# Designing a minibinder against a bacterial SAM-dependent methyltransferase

A valine followed directly by two glycines marks the most distinctive spot on this site: a greasy side chain on a loop, next to residues that have no side chain at all. The target is a bacterial SAM-dependent methyltransferase, an enzyme that transfers methyl groups from S-adenosylmethionine. The binder is a 75-residue, mostly helical minibinder. All structures and outcomes here are computed, not measured, and real binding may differ.

Target sequence: MQDTNAWYRENANQFIASTYALNMEALYAQFLPLLPVGGLILDYGCGSGRDSLAFAKAGYEVLAIDPCPEFIAYLENQADQNQIKNLEVRLGSLEEVSEKERFDGVWACASLLHLPKHALTQTLIGLAQHLIKGGVLYASFKKGTFEGGRNGRYFTDMEPGKLENLIHTIQDFELKKIWLTEDIRPERVESWVNLLAIKQST

Starting binder sequence: DEEERRRREELSEFLAERMKEMQEIARELPDSEEMQEIYRAFLRFYFGFLADGAIDLYERAEEYYDRFMDLYRSQ

The two are predicted to dock like this:
């Protein structure tokens, strides 16, 4: 039985340390310039808050949400220590985002890959409803064809073609870009499928 | 090389200070599409420089900062 949320609660400190070592700036360069100055960003599944802190420091208004209480506590502490006022931190998932809350951008970095395919589609539809017209979705997945449990967590790996087909079925989105990146470490290489999509006017 | 790393950090701090200044000005003039576009171009080169460290990306960011400030001062 895979309990991905329990895994993150039990491994939060180790996960936090490993994610802050990653260089995300190339991905930020693809996403942030598509937003208005000072725009509102939802960091969906914010984890350690690495990206939320970077966005807030870059002058965006950020709502960071994650179901892991340990991540939320860590990020609140980091925001206080850095005197960041333009970051709101919230425990939960999409149900904790009001229907009236709309964003210029949604950042779902490695946060949807724990969902089975049917739940992934529903979540993408829900995220689209929280974007303004012309708003931008970023999402990333591990590259691969496997879906199921591994190493104590549930994963839905993704291929570029499958992701393209999935986005095409969601009328609220227009696909802007899908591309691969690699996370190269001495002990491993991981490939990521990156997605940018735009909220349709209608 | 430690000296190159230190210089890269100094240049990153320069651009971060410029970014803050541009944010404050852009909030004063939220309807200026031209200033918004110039700031977005600055961000592309700023984060590109943070990712790559290439001096031409730094120089491009500085060019967009100068264009932004010239436009602002002409207001």
């Amino acid at each position: 039985m895979q309990d991905t949320n329990a895994w993150y609660r039990e491994n939060a400190n180790q996960f936090i340390a490993s994610t802050y070592a990653l260089n995300m700036e190339a991905l930020y360069a693809q996403f942030l310039p598509l937003l208005p100055v000072g725009g509102l960003i939802l960091d969906y599944g914010c984890g350690s808050g690495r990206d939320s802190l970077a966005f807030a420091k870059a002058g965006y208004e950020v709502l960071a949400i994650d179901p892991c209480p340990e991540f939320i506590a860590y990020l609140e502490n980091q925001a206080d220590q850095n005197q960041i006022k333009n970051l709101e931190v919230r425990l939960g998932s999409l149900e904790e985002v009001s229907e009236k809350e709309r964003f210029d951008g949604v950042w779902a970095c490695a946060s949807l890959l724990h969902l089975p395919k049917h739940a992934l589609t529903q979540t993408l539809i829900g995220l689209a409803q929280h974007l303004i017209k012309g708003g931008v979705l970023y999402a990333s997945f591990k590259k691969g064809t496997f879906e199921g449990g591994r190493n104590g967590r549930y994963f839905t790996d993704m291929e570029p073609g499958k992701l393209e087909n999935l986005i095409h079925t969601i009328q609220d989105f227009e696909l802007k870009k899908i591309w691969l990146t690699e996370d190269i470490r001495p002990e491993r290489v991981e490939s990521w499928v990156n997605l940018l999509a735009i909220k349709q006017s209608t | 090389d430690e000296e190159e790393r230190r210089r890269r950090e100094e240049l990153s701090e320069f651009l971060a200070e410029r970014m803050k200044e541009m944010q404050e000005i852009a909030r004063e003039l939220p309807d200026s599409e031209e200033m918004q576009e110039i700031y977005r171009a600055f961000l592309r080169f700023y984060f590109g420089f943070l990712a790559d460290g290439a001096i031409d990306l730094y120089e491009r960011a500085e060019e967009y900062y100068d264009r932004f400030m010239d436009l602002y001062r002409s207001q």

The valine is target Val37. Around it lie a helix running from Glu25 to Pro33, the end of another helix at Lys57 and Ala58, and a loop with Gly59 and Tyr60. The surface is therefore mostly hydrophobic, with exposed backbone at the glycines and a few charges at the edges. Each step below mutates the parent, meaning the best design so far.

## 1. p.Arg44Lys

Residue 44 is on the binder's second helix. The starting design has no reliably predicted pose, so what Arg44 touches is unknown.

Honestly, the p.Arg44Lys mutant looks like an improvement in the predictions, and it becomes the parent. Lys44 now makes only light contact with target Ala29 and Pro33. Lysine keeps the positive charge in a smaller side chain, which may suit this spot, but such thin contacts do not really explain the gain.

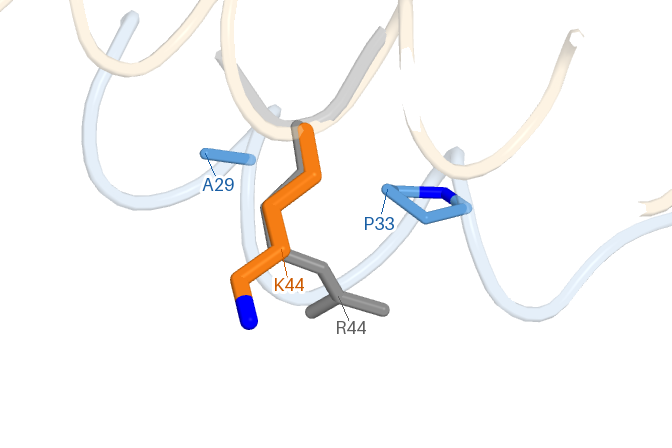
Close-up of p.Arg44Lys near target Ala29 and Pro33, with the old side chain gray, the new one orange and the target's residues blue. Dashes in these pictures mark polar contacts in a single prediction; only those that persist from model to model count as bonds in the text.

## 2. p.Gln23Glu

Gln23 is on the binder's first helix. Its side chain hydrogen-bonds to the backbone of target Ala58 and lies against Gly59.

With p.Gln23Glu, predicted binding comes out far weaker than for the parent, which stays in place. The mutant has no trustworthy pose, so no new contacts can be read. Glutamate is nearly the same size as glutamine but negatively charged, so the charge is the likely problem.

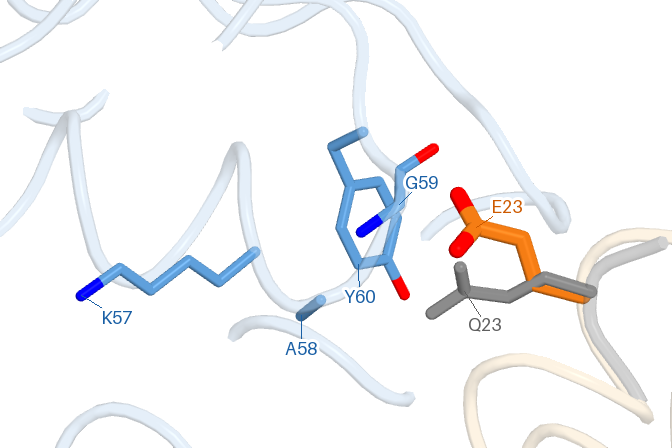
Close-up of p.Gln23Glu, laid onto the earlier design's pose, with target Lys57, Ala58, Gly59 and Tyr60.

## 3. p.Met19Gln and p.Gln36His

Met19, one helical turn before Gln23, rests against target Ala58. Gln36, at the start of the second helix, rests against target Val37.

The binder bearing p.Met19Gln and p.Gln36His is predicted to engage the target far more tightly than the parent does, and both mutations are carried forward. Gln19 now hydrogen-bonds to the backbone of Ala58, while His36 stays against Val37. Elsewhere, binder Arg27 gains a hydrogen bond to the backbone of Gly59 and a salt bridge with target Glu61, and binder Phe47 lets go of Ala58. The added polar contacts probably help, but the step does not show which mutation matters more.

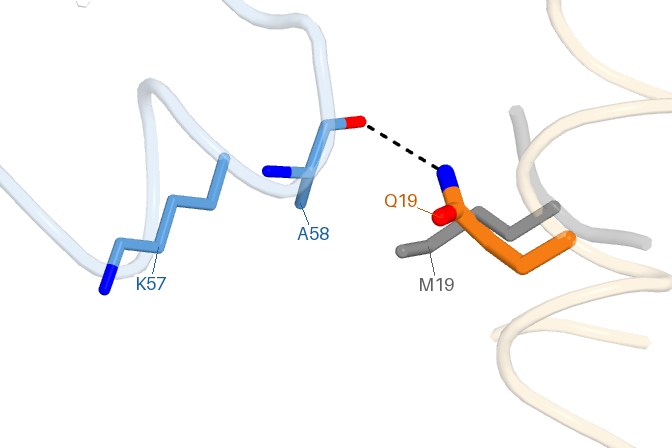
Close-up of p.Met19Gln with target Lys57 and Ala58.

## 4. p.Gln23Phe and p.Phe42Val

In the new parent, the Gln23 side chain hydrogen-bonds to the backbone of both Ala58 and Gly59 and still lies against Gly59. Phe42, on the second helix, has no lasting contact with the target.

In terms of binding the target, p.Gln23Phe with p.Phe42Val presumably makes the binder far inferior to the parent, which is kept. The predicted pose is too uncertain to show new contacts. Phenylalanine's side chain cannot form glutamine's hydrogen bonds, a likely cost, though the change at 42 may contribute.

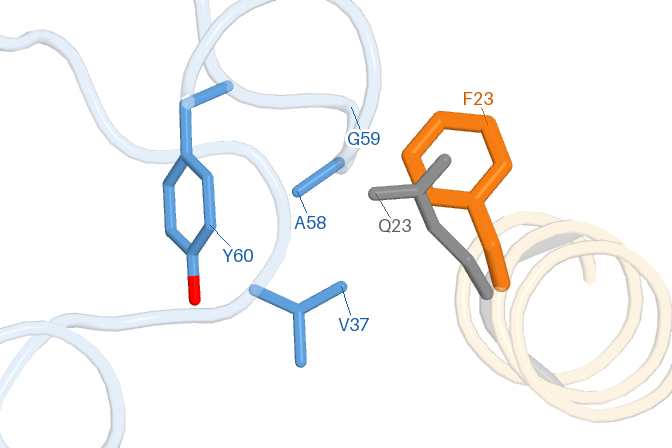
Close-up of p.Gln23Phe, laid onto the earlier design's pose, with target Val37, Ala58, Gly59 and Tyr60.

## 5. p.Gln23Phe

This step makes the position 23 mutation alone. Gln23 has the same contacts as before: hydrogen bonds to the backbone of Ala58 and Gly59, and packing against Gly59.

In the presence of p.Gln23Phe, predicted binding to the target appears strongly diminished, and the parent stays. Again, no pose is reliable enough to give contacts for Phe23. The mutation is enough to cause a large predicted loss by itself in this parent, which fits the loss of glutamine's polar contacts.

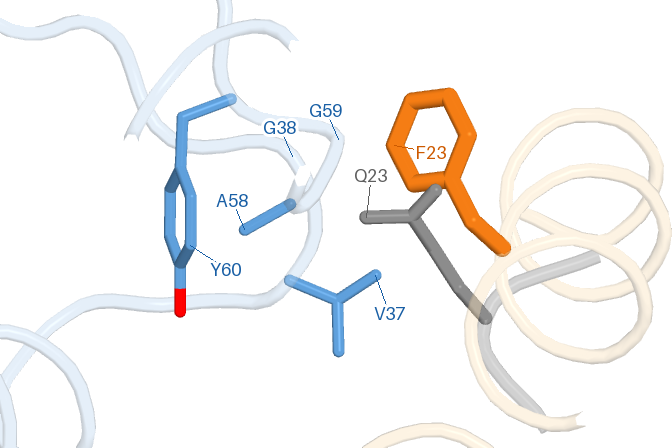
Close-up of p.Gln23Phe with target Val37, Gly38, Ala58, Gly59 and Tyr60.

## 6. p.Gln23Phe and p.Tyr46Lys

Gln23 holds the backbone of Ala58 and Gly59 as before. Tyr46, on the second helix, has no steady contact with the target.

Honestly, the p.Gln23Phe, p.Tyr46Lys mutant looks like a large step backward in the predictions, and it is dropped. The pose is not dependable. Since p.Gln23Phe alone already costs this much, the step says little about Lys46.

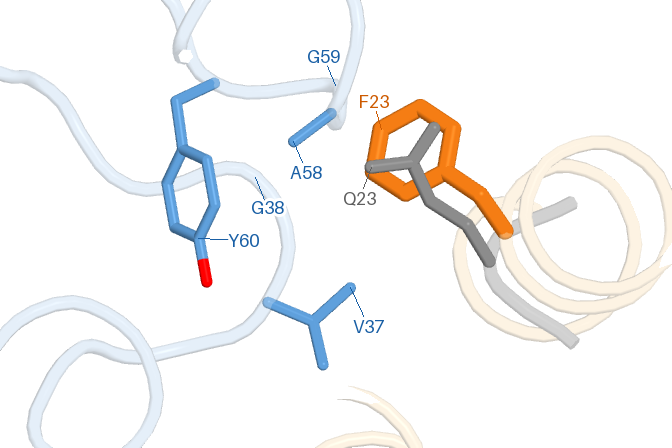
Close-up of p.Gln23Phe with target Val37, Gly38, Ala58, Gly59 and Tyr60.

## 7. p.Gln23Glu and p.Leu50Lys

Gln23 still has its backbone hydrogen bonds to Ala58 and Gly59. Leu50, far along the second helix, lies against target Glu25.

With p.Gln23Glu and p.Leu50Lys, predicted binding comes out far weaker than for the parent, which remains. No new contacts can be trusted. Glutamate at 23 also does badly alone in step 2, so its negative charge is a likely factor, while the effect of Lys50 stays hidden.

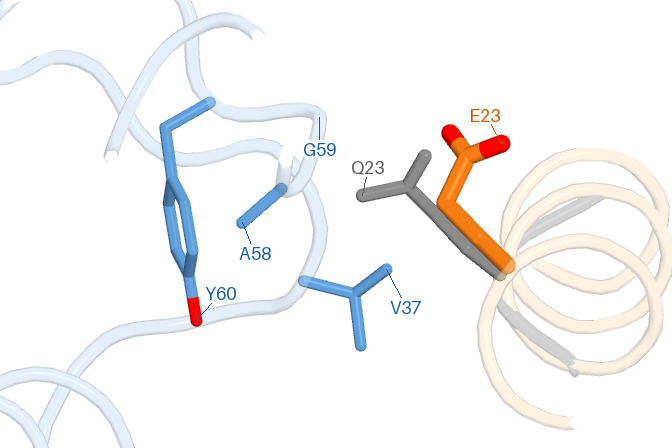
Close-up of p.Gln23Glu, laid onto the earlier design's pose, with target Val37, Ala58, Gly59 and Tyr60.

## 8. p.Arg27Lys and p.Leu50Ile

Arg27, one turn after Gln23, hydrogen-bonds to the backbone of Gly59 and forms a salt bridge with Glu61. Leu50 lies against Glu25.

The binder bearing p.Arg27Lys and p.Leu50Ile is predicted to engage the target less tightly than the parent does, so neither mutation is kept. Lys27 only grazes Gly59, and its salt bridge is gone; Ile50 keeps its contact with Glu25. The lost polar contacts at 27 may account for the drop, though Ile50 cannot be ruled out.

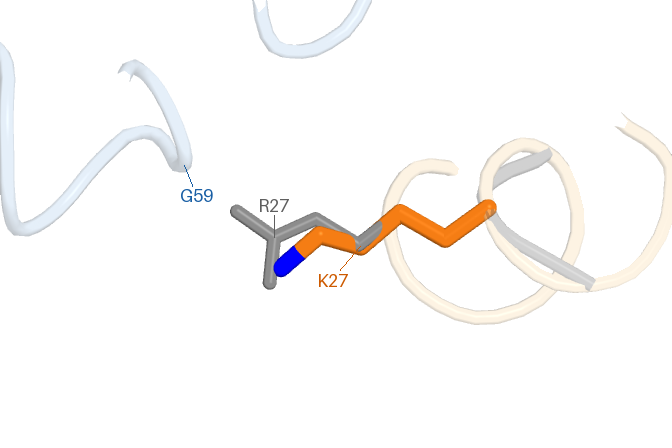
Close-up of p.Arg27Lys with target Gly59, with the old binder laid onto the new pose.

## 9. p.Arg27Ala and p.Leu43Phe

Arg27 holds the Gly59 backbone and Glu61. Leu43, on the second helix, lightly brushes target Pro33 and Tyr60.

In terms of binding the target, p.Arg27Ala with p.Leu43Phe presumably makes the binder far inferior to the parent, which stays. The prediction settles on no clear pose. Alanine is short and uncharged, so it cannot keep the salt bridge, but the bulkier Phe43 may be at fault too.

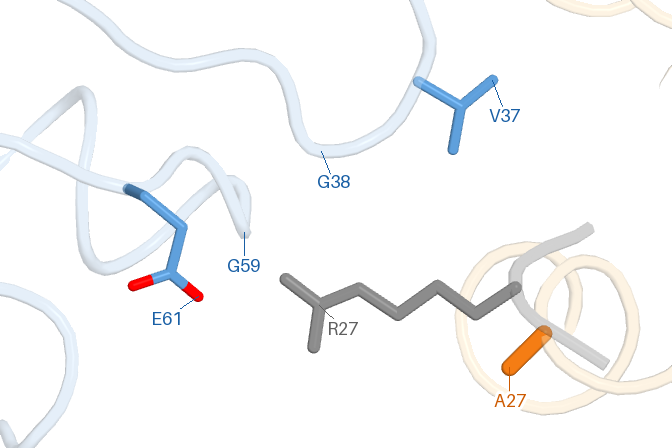
Close-up of p.Arg27Ala, laid onto the earlier design's pose, with target Val37, Gly38, Gly59 and Glu61.

## 10. p.Tyr39Trp

Tyr39, on the second helix one turn after His36, lies against target Val37.

In the presence of p.Tyr39Trp, predicted binding to the target appears strongly diminished, and the parent keeps its tyrosine. The pose is lost, so Trp39 has no readable contacts. Both residues are aromatic, but tryptophan is larger, so crowding is a reasonable guess.

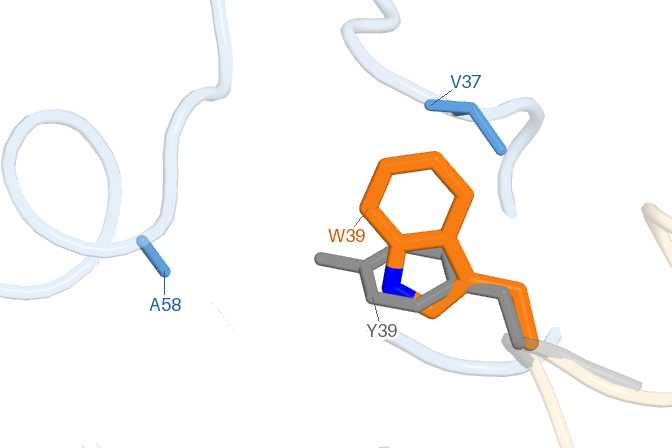
Close-up of p.Tyr39Trp, laid onto the earlier design's pose, with target Val37 and Ala58.

## 11. p.Gln23Val

Gln23 has its usual contacts: hydrogen bonds to the backbone of Ala58 and Gly59, and packing against Gly59.

Honestly, the p.Gln23Val mutant looks like a large step backward in the predictions, and it is not kept. No reliable pose emerges. Valine's side chain cannot hydrogen-bond and is smaller than glutamine's, so it probably replaces little of what is lost.

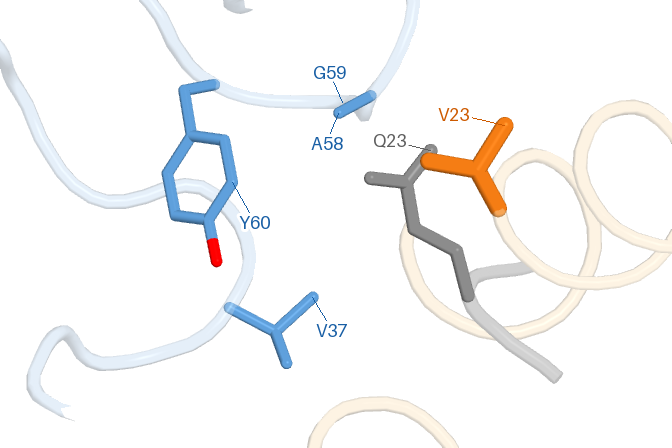
Close-up of p.Gln23Val with target Val37, Ala58, Gly59 and Tyr60.

## 12. p.Leu50Phe and p.Ala51Val

Leu50 lies against target Glu25, and its neighbor Ala51 sits against Glu25 and Ala26.

With p.Leu50Phe and p.Ala51Val, predicted binding comes out far weaker than for the parent, which is unchanged. The pose is too unsure to read. Both new side chains are larger, so crowding against the target helix is plausible, but the two effects cannot be separated.

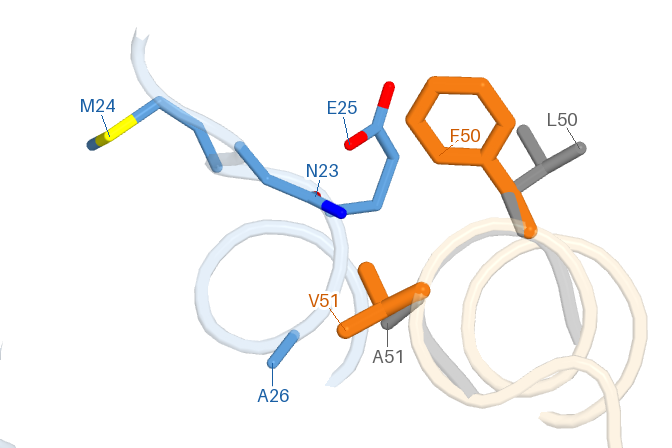
Close-up of p.Leu50Phe and p.Ala51Val, laid onto the earlier design's pose, with target Asn23, Met24, Glu25 and Ala26.

## 13. p.Gln23Phe and p.Arg27Lys

Gln23 hydrogen-bonds to the backbone of Ala58 and Gly59, and Arg27 to that of Gly59, with a salt bridge to Glu61.

The binder bearing p.Gln23Phe and p.Arg27Lys is predicted to engage the target more tightly than the parent does, and both mutations are carried forward. Phe23 now lies against Val37, Gly38 and Gly59, while Lys27 has no steady contact. Phenylalanine's hydrophobic surface probably suits this patch and makes up for the lost polar contacts. Yet Phe23 fails beside Arg27 in step 5, and the contacts do not show why Lys27 changes that.

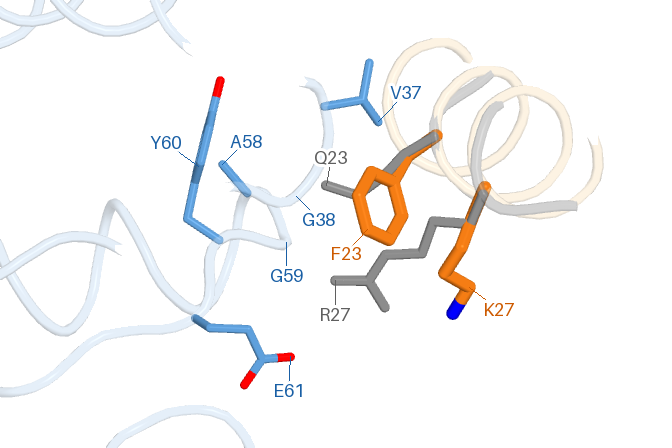
Close-up of p.Gln23Phe and p.Arg27Lys with target Val37, Gly38, Ala58, Gly59, Tyr60 and Glu61.

## 14. p.Ala41Leu and p.Leu50Ile

Ala41, on the second helix, has no steady contact with the target. Leu50 lies against Glu25.

In terms of binding the target, p.Ala41Leu with p.Leu50Ile presumably makes the binder far inferior to the parent, which stays. Leu41 still has no steady contact and Ile50 still meets Glu25, so the contacts leave this large loss unexplained.

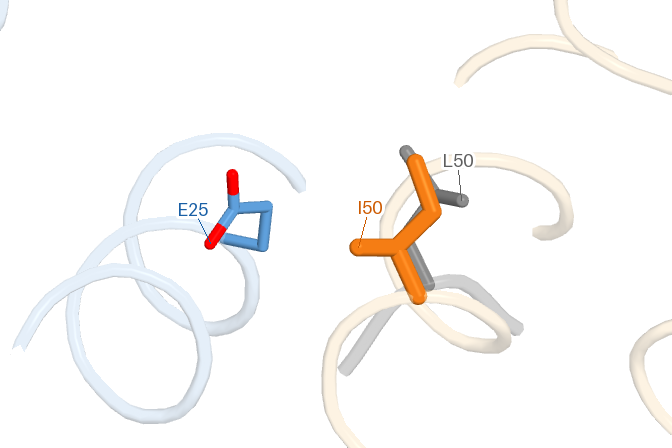
Close-up of p.Leu50Ile with target Glu25.

## 15. p.Met35Leu and p.Tyr65Phe

Met35, at the start of the second helix, and Tyr65, on the third, both lack steady contact with the target.

In the presence of p.Met35Leu and p.Tyr65Phe, predicted binding to the target appears diminished, and neither is kept. The new residues make no steady contact either, so the interface offers no reason for the drop.

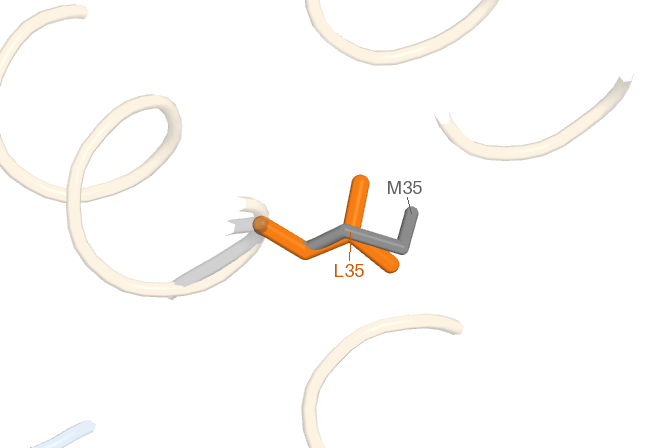
Close-up of p.Met35Leu, with no target residue close enough to be drawn.

## The resulting design

The overall best is the step 13 design, with p.Met19Gln, p.Gln23Phe, p.Arg27Lys, p.Gln36His and p.Arg44Lys. It is predicted to bind far better than the start, with a confident pose.

Final binder sequence: DEEERRRREELSEFLAERQKEMFEIAKELPDSEEMHEIYRAFLKFYFGFLADGAIDLYERAEEYYDRFMDLYRSQ

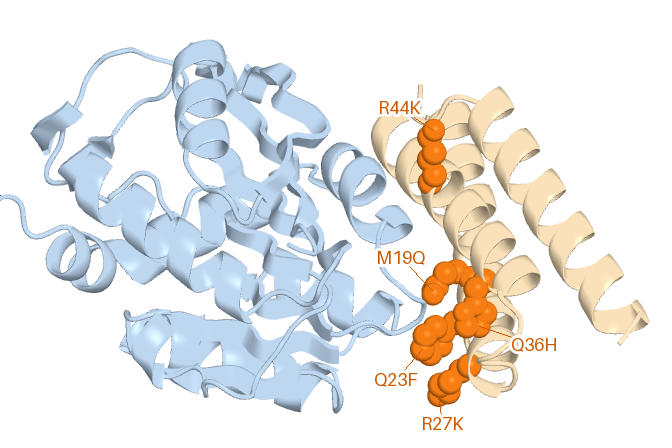
The whole final complex, with the target pale blue, the binder pale orange and the side chains that differ from the start shown as orange spheres.

## What this target wants from a binder

The predictions favor a hydrophobic cluster around target Val37, built from binder Ala26, His36, Tyr39 and Phe23. Position 23 is the most sensitive one tested. Glutamine works there beside Arg27, and phenylalanine works beside Lys27 but not beside Arg27. Glutamate and valine are best avoided, at least beside Arg27. Positions 23 and 27 are best chosen together. At 39, tyrosine is favored over the larger tryptophan.

At Ala58, a polar side chain that reaches the backbone, such as Gln19, appears useful, though it arrived together with His36.

Along the target helix from Glu25 to Pro33, the predictions place Phe47 against Glu25, Tyr28, Ala29 and Leu32, with Leu50 and the small Ala51 near its start. Enlarging 50 and 51 together is unfavorable. Isoleucine at 50 appears only in losing pairs, so its own effect is unknown. Near Pro33, the long, positively charged Arg40 and Lys44 fit. Ala26, Arg40 and Phe47 were never varied, so their importance is inferred from contacts alone.

Finally, residues away from the interface still deserve care: the paired changes at 41 and 50, and at 35 and 65, lower predicted binding without any visible loss of contact.